Side-chain changes in a minibinder directed at discoidin domain-containing receptor tyrosine kinase B

A binding site built mostly from loops poses a mixed chemical problem: exposed backbone groups and polar side chains need hydrogen-bond partners, while the aromatic and aliphatic groups between them need nonpolar cover. Such was the site on the target, an arthropod discoidin domain-containing receptor tyrosine kinase B, whose sequence here may represent a single domain.

Target sequence: MESGAIKNEDINASSSYILPSVGPQNARLNKDLIGGAWCPKPQISKEVVEYLEISLNSLHVITAVATQGRFGNGQGMEFAEDYIIEYWRPGLPRFLRYKDAMGQETLKGNTNTYTVVKRKLKPVVIATKIRFIPYSVHLRTVCMRVEIYGCPWKGKSLT

Starting minibinder, 92 residues: MSYADMSPAQRRRYERARRVQERLQAEGASIMTDYDYPTNYLHGDVRAGGRVVARISAYVGPPSSPYYLDRITAHNRAALRRLRRARRRRRR

Computed backbone of the complex, before any changes:
């Protein structure tokens, strides 16, 4: 994301509040682009699910992720305190929800608009697509900037 | 500009704006902003219960202005006042 290796057309979202300003193309970690993050159209709750989707276009081993809130040159006030990861690769019937070794699906995100919070994925995720799904028990306006860490998969096959 | 690029004074002003947003959130609301770069106006939607309950537009000046962050704080305070007014009307 931050390096530009992932192109804007490979960063998509279920919705955006204002597409030019806070669309998925503005969700790159440590970048402050236009409105300064991706922000879904609705407020988020347990019942309202929105996602930011990154297409890697080949199989990757994803070992960590990172998140930031919306800075927006000081106008941004939003961040996701928690989030869920989903992933997909050829051979899976649908996106699957990431669970850590303890079965926990929810990752701790941010508590402010500017600090990078990095989370290791154990077990790792092997995918061609990954989703960040902001999570909140209470109705919240959330925004995210994200990064993915890993390497191309070099294995013979993965069923 | 990033937070890391801010002076201590700019960071204090930024945190003041954030505290007003925290007060909105404590009242079950938030403000979603869109900055108009040609005009330097900040447009804000005050949301509560999943609906826009008020809109605010104000000149905040370019991000390089020494008044920028204080004007954002004033914008957020106006949002809080609009939220409280809207709630008094709903309770009727």
């Amino acid at each position: 994301m931050e390096s530009g290796a992932i192109k804007n057309e490979d960063i998509n979202a279920s919705s955006s509040y204002i597409l030019p300003s806070v669309g998925p193309q503005n969700a790159r970690l440590n970048k402050d682009l236009i409105g300064g993050a991706w922000c879904p159209k609705p407020q988020i709750s347990k019942e309202v699910v929105e996602y930011l989707e990154i297409s890697l276009n080949s199989l990757h081993v994803i070992t960590a992720v990172a998140t930031q809130g919306r800075f927006g040159n000081g106008q941004g006030m939003e961040f996701a305190e928690d989030y869920i990861i989903e992933y997909w690769r050829p051979g899976l019937p649908r996106f699957l929800r990431y669970k850590d070794a303890m079965g926990q699906e929810t990752l701790k995100g941010n508590t402010n608009t500017y600090t990078v919070v990095k989370r290791k994925l154990k077990p790792v995720v092997i995918a061609t697509k990954i989703r960040f799904i902001p999570y909140s028990v209470h109705l919240r306006t959330v925004c995210m900037r994200v990064e993915i860490y890993g390497c191309p998969w070099k294995g013979k096959s993965l069923t | 500009m990033s937070y890391a690029d801010m002076s201590p004074a700019q960071r204090r002003r930024y945190e003041r704006a954030r505290r007003v947003q925290e007060r909105l959130q404590a009242e079950g609301a938030s403000i979603m902003t869109d900055y108009d770069y040609p005009t330097n106006y900040l447009h804000g939607d005050v949301r509560a219960g999943g609906r826009v309950v008020a809109r605010i537009s104000a000149y905040v000046g370019p991000p390089s202005s020494p008044y920028y962050l204080d004007r954002i704080t004033a914008h957020n305070r106006a949002a809080l006042r609009r939220l409280r007014r809207a709630r008094r009307r709903r309770r009727r």

All structures and outcomes were computed, and the verdicts describe predicted interface quality that no experiment has checked. Each mutant was made from the best design so far, the incumbent, and compared with it. Because every mutant combined several changes, the part played by any one of them could only be inferred.

1. The first mutant changed Y to H at position 3, Y to W at 14, R to Q at 18 and A to K at 48, and was predicted to bind worse than the starting design. In the binder's first helix, Y14 had rested against target F71, G74 and Y114 while hydrogen-bonding to target T113 and the G76 backbone. Tryptophan kept the nonpolar contacts but lost the bonds, plausibly for want of the hydroxyl. Binder Q18 only grazed the target, where arginine had lain against M77 and N112. Contacts at positions 3 and 48 were unaltered.

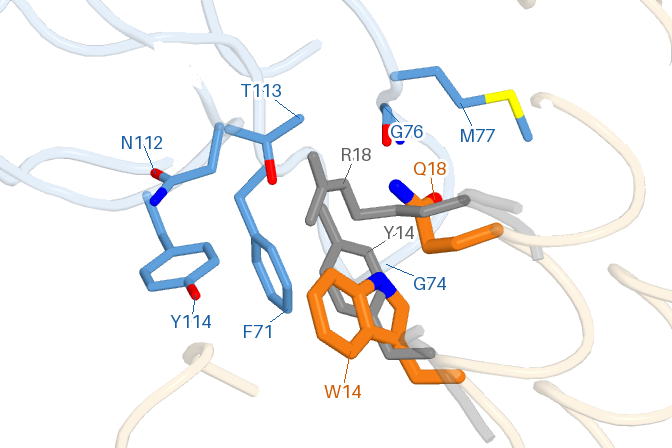
Y to W at position 14 and R to Q at 18 near target F71, M77 and T113, with old side chains in gray, new ones in orange and target residues in blue. Each close-up shows one of several predicted models, with close polar atoms joined by dashes; the text goes by what most predictions agree on, which may be fewer bonds.

2. Changing Y to N at position 14, G to F at 50 and I to Q at 72 gave a large predicted loss. The mutant could not be placed reliably on the target, so its contacts were unknown. In the incumbent, the backbone of binder G50 had bonded to target Q43, and binder I72 had touched target Q75. Asparagine was probably too small to replace the ring at position 14, although either other change could also have contributed.

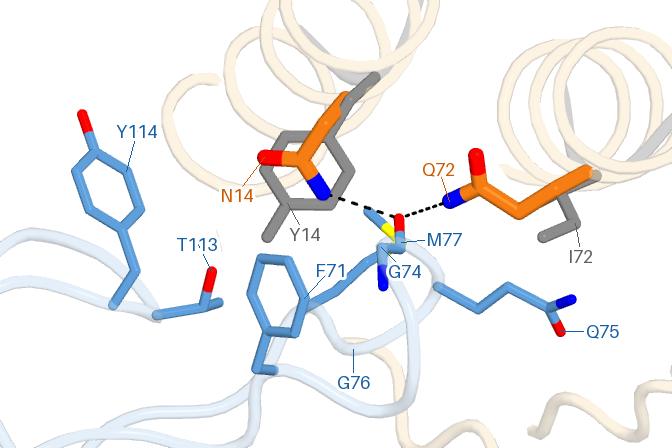
Y to N at position 14 and I to Q at 72, with target F71, Q75 and Y114.

3. A mutant with E to L at position 15, Y to F at 37, I to T at 72 and N to L at 76 came out far behind in the prediction. Lacking a hydroxyl, binder loop residue 37 touched target I34 but no longer bonded to its backbone. In the second helix, binder T72 bonded to target Q75 and binder L76 met target M77, while L15 in the first helix stayed peripheral. The new contacts apparently did not offset the losses, which included the bond from binder Y14 to the target G76 backbone and the contact of binder R18 with target M77.

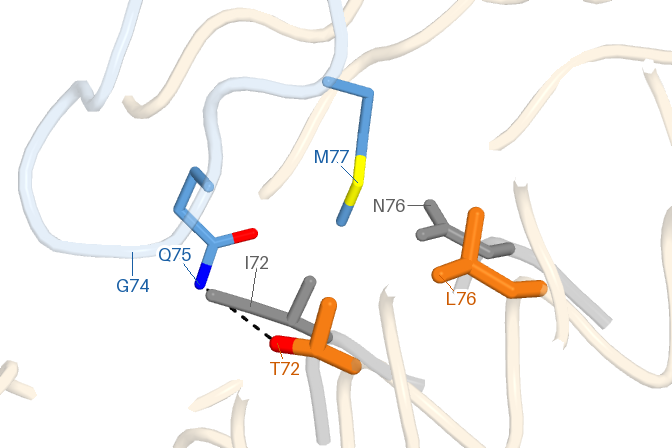
I to T at position 72 and N to L at 76, with target G74, Q75 and M77.

4. The changes M to W at position 32, Y to T at 68 and L to N at 69 produced a predicted loss. On the binder's first strand, M32 had nestled among target Y17, V22 and C39. Tryptophan touched target Y17 and E78, suggesting that it was too bulky to sit in the same place, and neighbouring binder T33 lost its side-chain bonds to target R70 and Q75. Binder T68 exchanged a bond to the target N73 backbone for contact with Q75, and binder N69 bonded to the target G74 backbone.

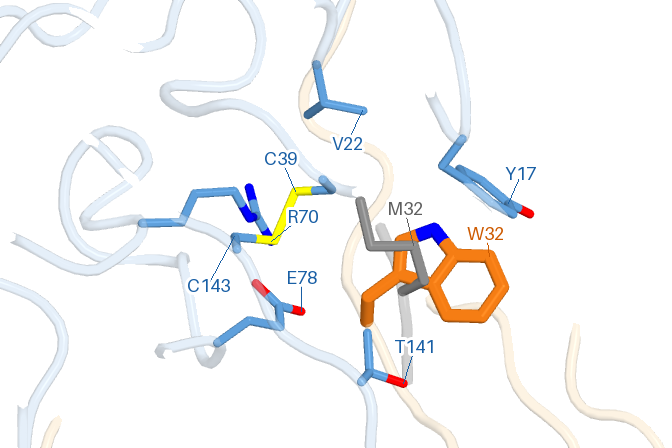
M to W at position 32, with target Y17, V22, C39 and E78.

5. With Q to A at position 25, S to N at 30, G to L at 50 and P to S at 63, the binder was predicted to bind far worse. Alanine gave up the first helix's contact with target R140. Binder N30 still bonded to target T141 but not to Q43, and binder L50 lacked the backbone bond that glycine had made to that glutamine. Depriving the target Q43 amide of these partners may have cost more than was returned by a new bond from binder S63 to target N73.

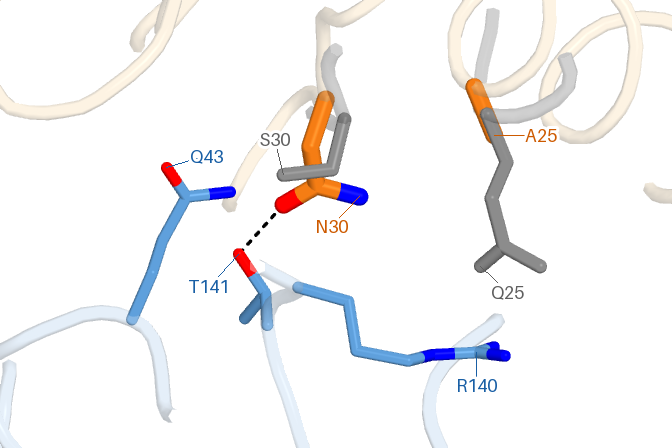
S to N at position 30 and Q to A at 25, with target Q43, R140 and T141.

6. Changing R to A at position 51, P to V at 63 and I to F at 72 left the prediction about level. Positions 51 and 63 kept their contacts, whereas binder F72 lay against target M77 instead of Q75. Binder E22 gained a salt bridge to target R140, but binder T33 lost its side-chain bonds to target R70 and Q75. Gains and losses seemed to cancel, and the starting design remained the incumbent.

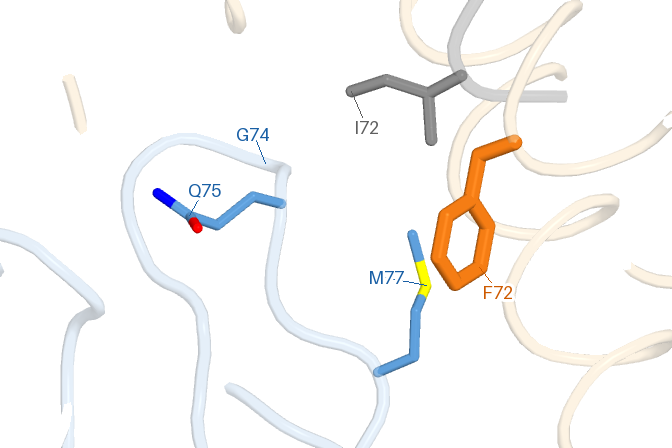
I to F at position 72, with target G74, Q75 and M77.

7. Y to V at position 3, S to K at 30 and N to V at 76 together brought a large predicted loss. The small hydroxyl side chain of binder S30 had bonded to target Q43 and T141, whereas the long lysine merely leaned on Q43. Binder D34 also lost contact with target I18, and binder D45 its bond to target Y17, suggesting that the strands had shifted. Binder V3 still reached target F71 and Y114, and binder V76 met target M77.

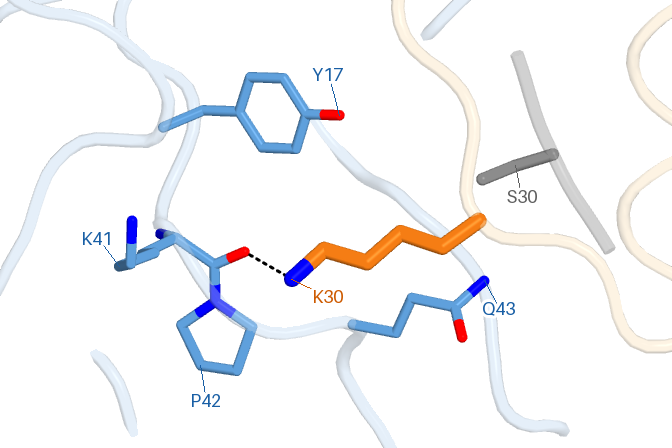
S to K at position 30 near target Y17 and Q43, with the old binder superimposed on the new pose.

8. The mutant carrying T to G at position 33, D to T at 45, R to N at 47 and P to R at 63 fell far behind in the prediction. Glycine lost threonine's bonds to target R70 and Q75. On the second strand, binder D45 and R47 had both lain against target Y17, but T45 made no lasting contact and N47 only brushed the ring. Binder R63 still touched target N73, so the stripped strand contacts were the likelier cause.

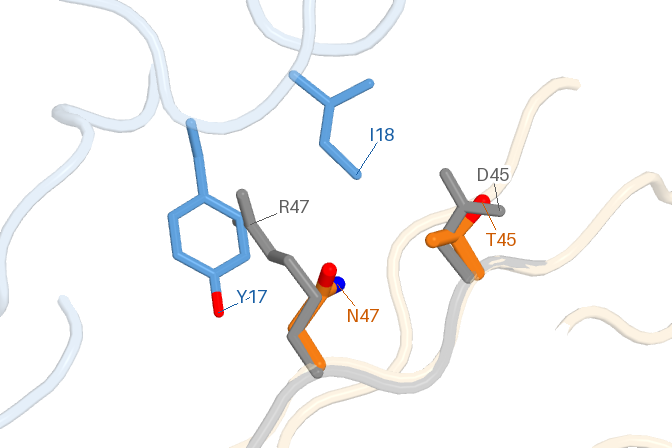
R to N at position 47 and D to T at 45 near target Y17 and I18, with the old binder superimposed on the new pose.

9. Changing M to L at position 6, Y to V at 14 and Q to I at 21 led to a predicted loss. Binder V14 retained only the contact with target F71, presumably because a short aliphatic group offered neither the reach nor the hydrogen bonding of tyrosine. Binder L6 scarcely met target F71. Binder I21 stayed against target M77, although binder R18 lost its own contact with that methionine.

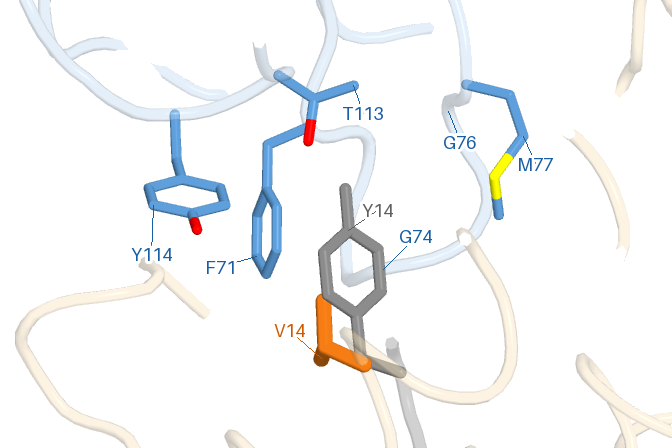
Y to V at position 14, with target F71, G76, T113 and Y114.

10. A mutant combining Y to F at position 3, Y to A at 35, Y to F at 37 and R to P at 47 was predicted to bind far worse. No dependable model of the complex emerged. Binder R47 had touched target Y17 and Q43 and bonded to target T141 and the K41 backbone. Proline, with a constrained backbone and no amide hydrogen, may have distorted that strand, but its effect could not be separated from the removal of the tyrosines.

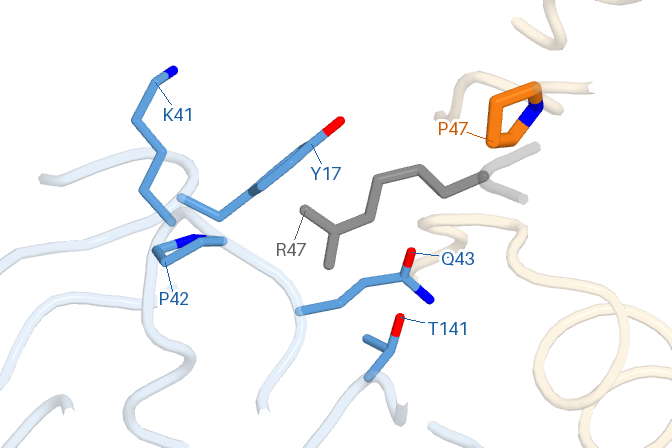
R to P at position 47 near target Y17, K41, Q43 and T141, with the mutant superimposed on the earlier design's pose.

11. Changing M to H at position 32, R to L at 47 and R to Q at 92 gave a predicted gain, and this mutant became the incumbent. Binder H32 kept methionine's contacts with target Y17, V22 and C39 and added a hydrogen bond to target E78. A compact polar ring apparently suited this nonpolar patch with an acid at its edge. Binder L47 gave up arginine's bonds but still covered target Y17 and Q43, suggesting that those bonds were dispensable. Binder Q92 stayed off the interface, while binder T33 and Y35 gained contacts with target Q75.

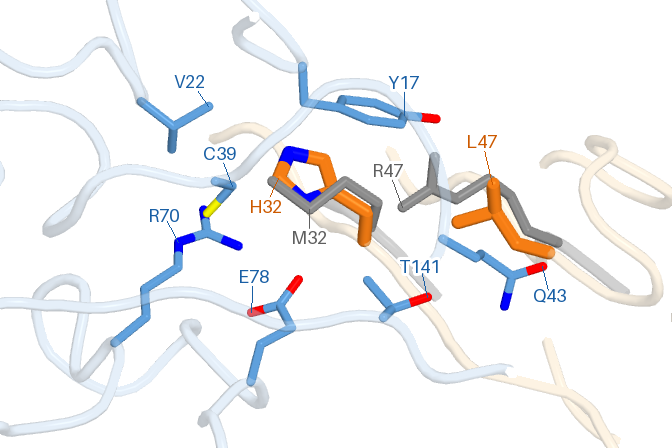
M to H at position 32 and R to L at 47, with target Y17, V22, C39, Q43 and E78.

12. In the new incumbent, S to G at position 2, Y to L at 3, Q to N at 21 and D to Q at 45 caused a large predicted loss. Binder L3 reached target Y114 but no longer F71, and binder Q45 bonded to target Y17 without lying against it. Binder N21 gained a bond to the target M77 backbone, and position 2 remained marginal. Thinner cover of the target's aromatic rings may have mattered, though the contacts hardly explained the size of the loss.

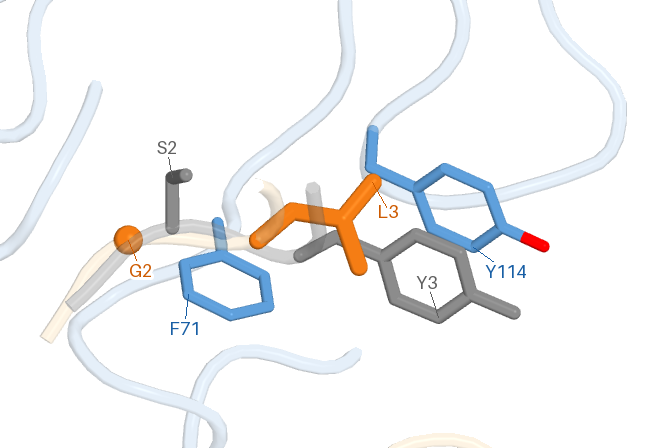
Y to L at position 3 and S to G at 2, with target F71 and Y114.

13. The mutant with Y to R at position 3, A to V at 17 and L to F at 47 came out far behind in the prediction. Binder R3 and F47 kept their predecessors' partners, and binder V17 only skimmed target G74, so the changed residues offered no direct explanation. Along the first helix, binder E15 lost a bond to target Y114 and binder R18 left target M77 and N112, while binder Q21 and Q25 gained bonds to the target backbone. The helix may have settled less favourably.

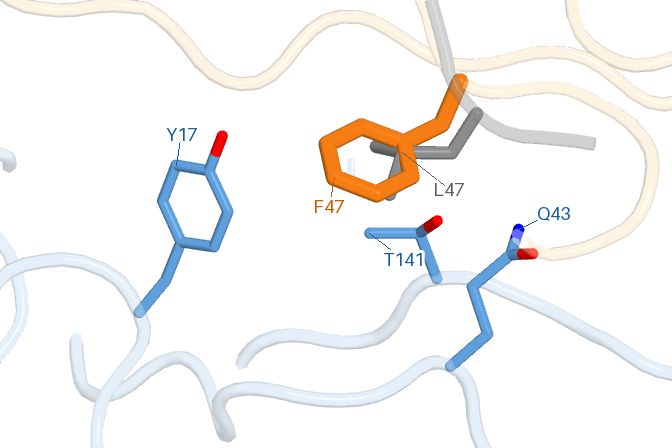
L to F at position 47, with target Y17, Q43 and T141.

14. L to N at position 42, L to A at 47 and Y to Q at 68 resulted in a large predicted loss. The binding geometry was too uncertain to assign contacts. In the incumbent, binder L42 had covered target Q75, binder L47 had covered target Y17 and Q43, and binder Y68 had bonded to the target N73 backbone. Replacing both leucines plausibly removed nonpolar surface that the second strand needed.

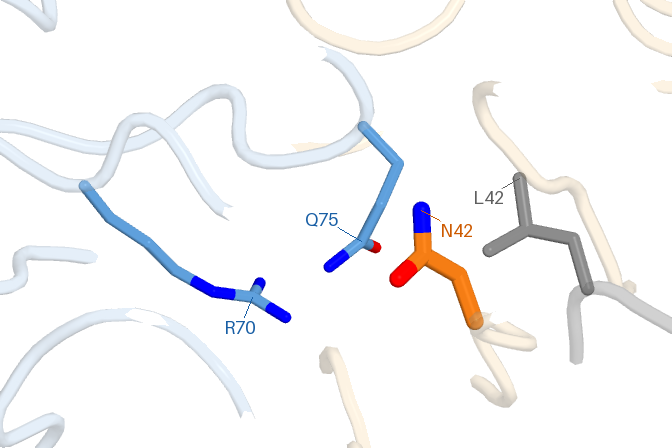
L to N at position 42 near target R70 and Q75, with the mutant superimposed on the earlier design's pose.

15. With M to Q at position 1, M to L at 6, I to V at 31 and I to A at 56, the mutant came out ahead in the prediction and replaced the incumbent. Binder Q1 lost methionine's hold on target N73, binder L6 kept the contact with target F71, and binder V31 and A56 made little or no contact. These residues did not themselves explain the gain. The benefit may have been indirect, since binder Y14 now also touched target M77, and binder Y35 exchanged its contact with target Q75 for a hydrogen bond from its own backbone.

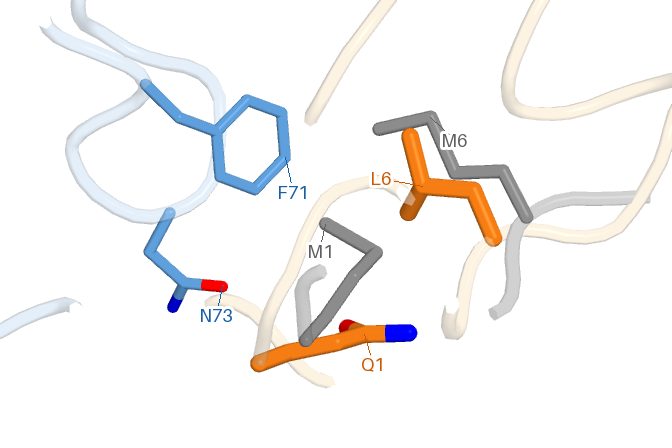
M to Q at position 1 and M to L at 6, with target F71 and N73.

16. Changing L to V at position 6, Y to S at 14 and V to H at 31 yielded a mutant predicted to bind far worse. It had no trustworthy placement on the target. Serine retained a hydroxyl but probably could not carry it as far as target T113 and G76, or cover target F71, M77 and Y114 as the ring had. The shorter side chain at position 6 and the larger one at 31 may have added to the loss.

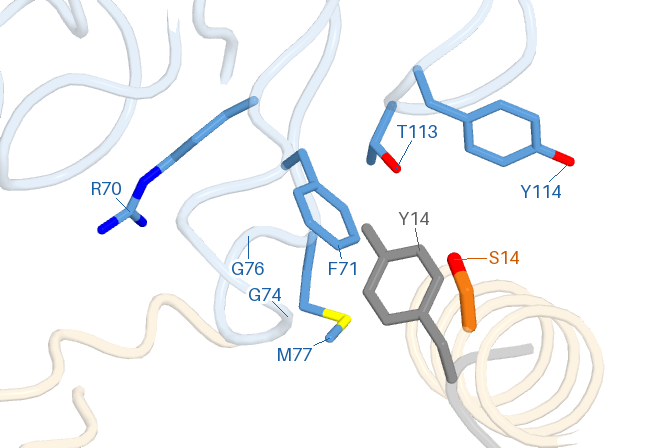
Y to S at position 14 near target F71, G76, T113 and Y114, with the mutant superimposed on the earlier design's pose.

The best design was mutant 15, which was predicted to bind far better than the starting design. It carried H32, L47 and Q92 from mutant 11, together with its own Q1, L6, V31 and A56.

Final sequence: QSYADLSPAQRRRYERARRVQERLQAEGASVHTDYDYPTNYLHGDVLAGGRVVARASAYVGPPSSPYYLDRITAHNRAALRRLRRARRRRRQ

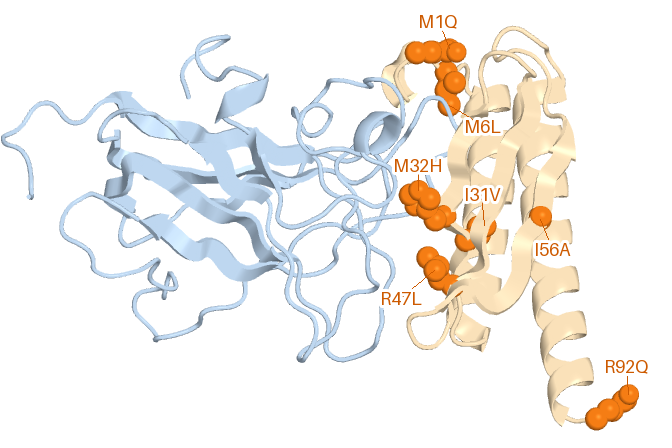
The whole final complex, with the target in pale blue, the binder in pale orange and side chains that differ from the start as orange spheres.

The predictions favoured a binder that engaged this target with both its first helix and its strands. On the helical side, they favoured tyrosine at position 14, with a ring to cover target F71, G74, M77 and Y114 and a hydroxyl to bond to target T113 and G76. Binder Y3 and L6 added cover over target F71, and binder R18 and Q21 lay against target M77. On the strands, the preferred set was small hydroxyl side chains at 30 and 33 for target T141, R70 and Q75, histidine at 32 within reach of target E78, aspartates at 34 and 45 for target S21 and Y17, and leucines at 42 and 47. Binder Y37 and Y68 bonded to the target backbone, and binder G50 to target Q43.

The predictions disfavoured mutants that replaced binder Y3, Y14, Y37 or G50, enlarged position 30, put tryptophan at 32, or removed the side chain at 33. At position 47, asparagine, proline, phenylalanine and alanine all appeared in large predicted losses. None of these changes was tested alone, but across the series, new contacts seldom made up for disturbing those around binder positions 14, 30 to 33 and 45 to 47.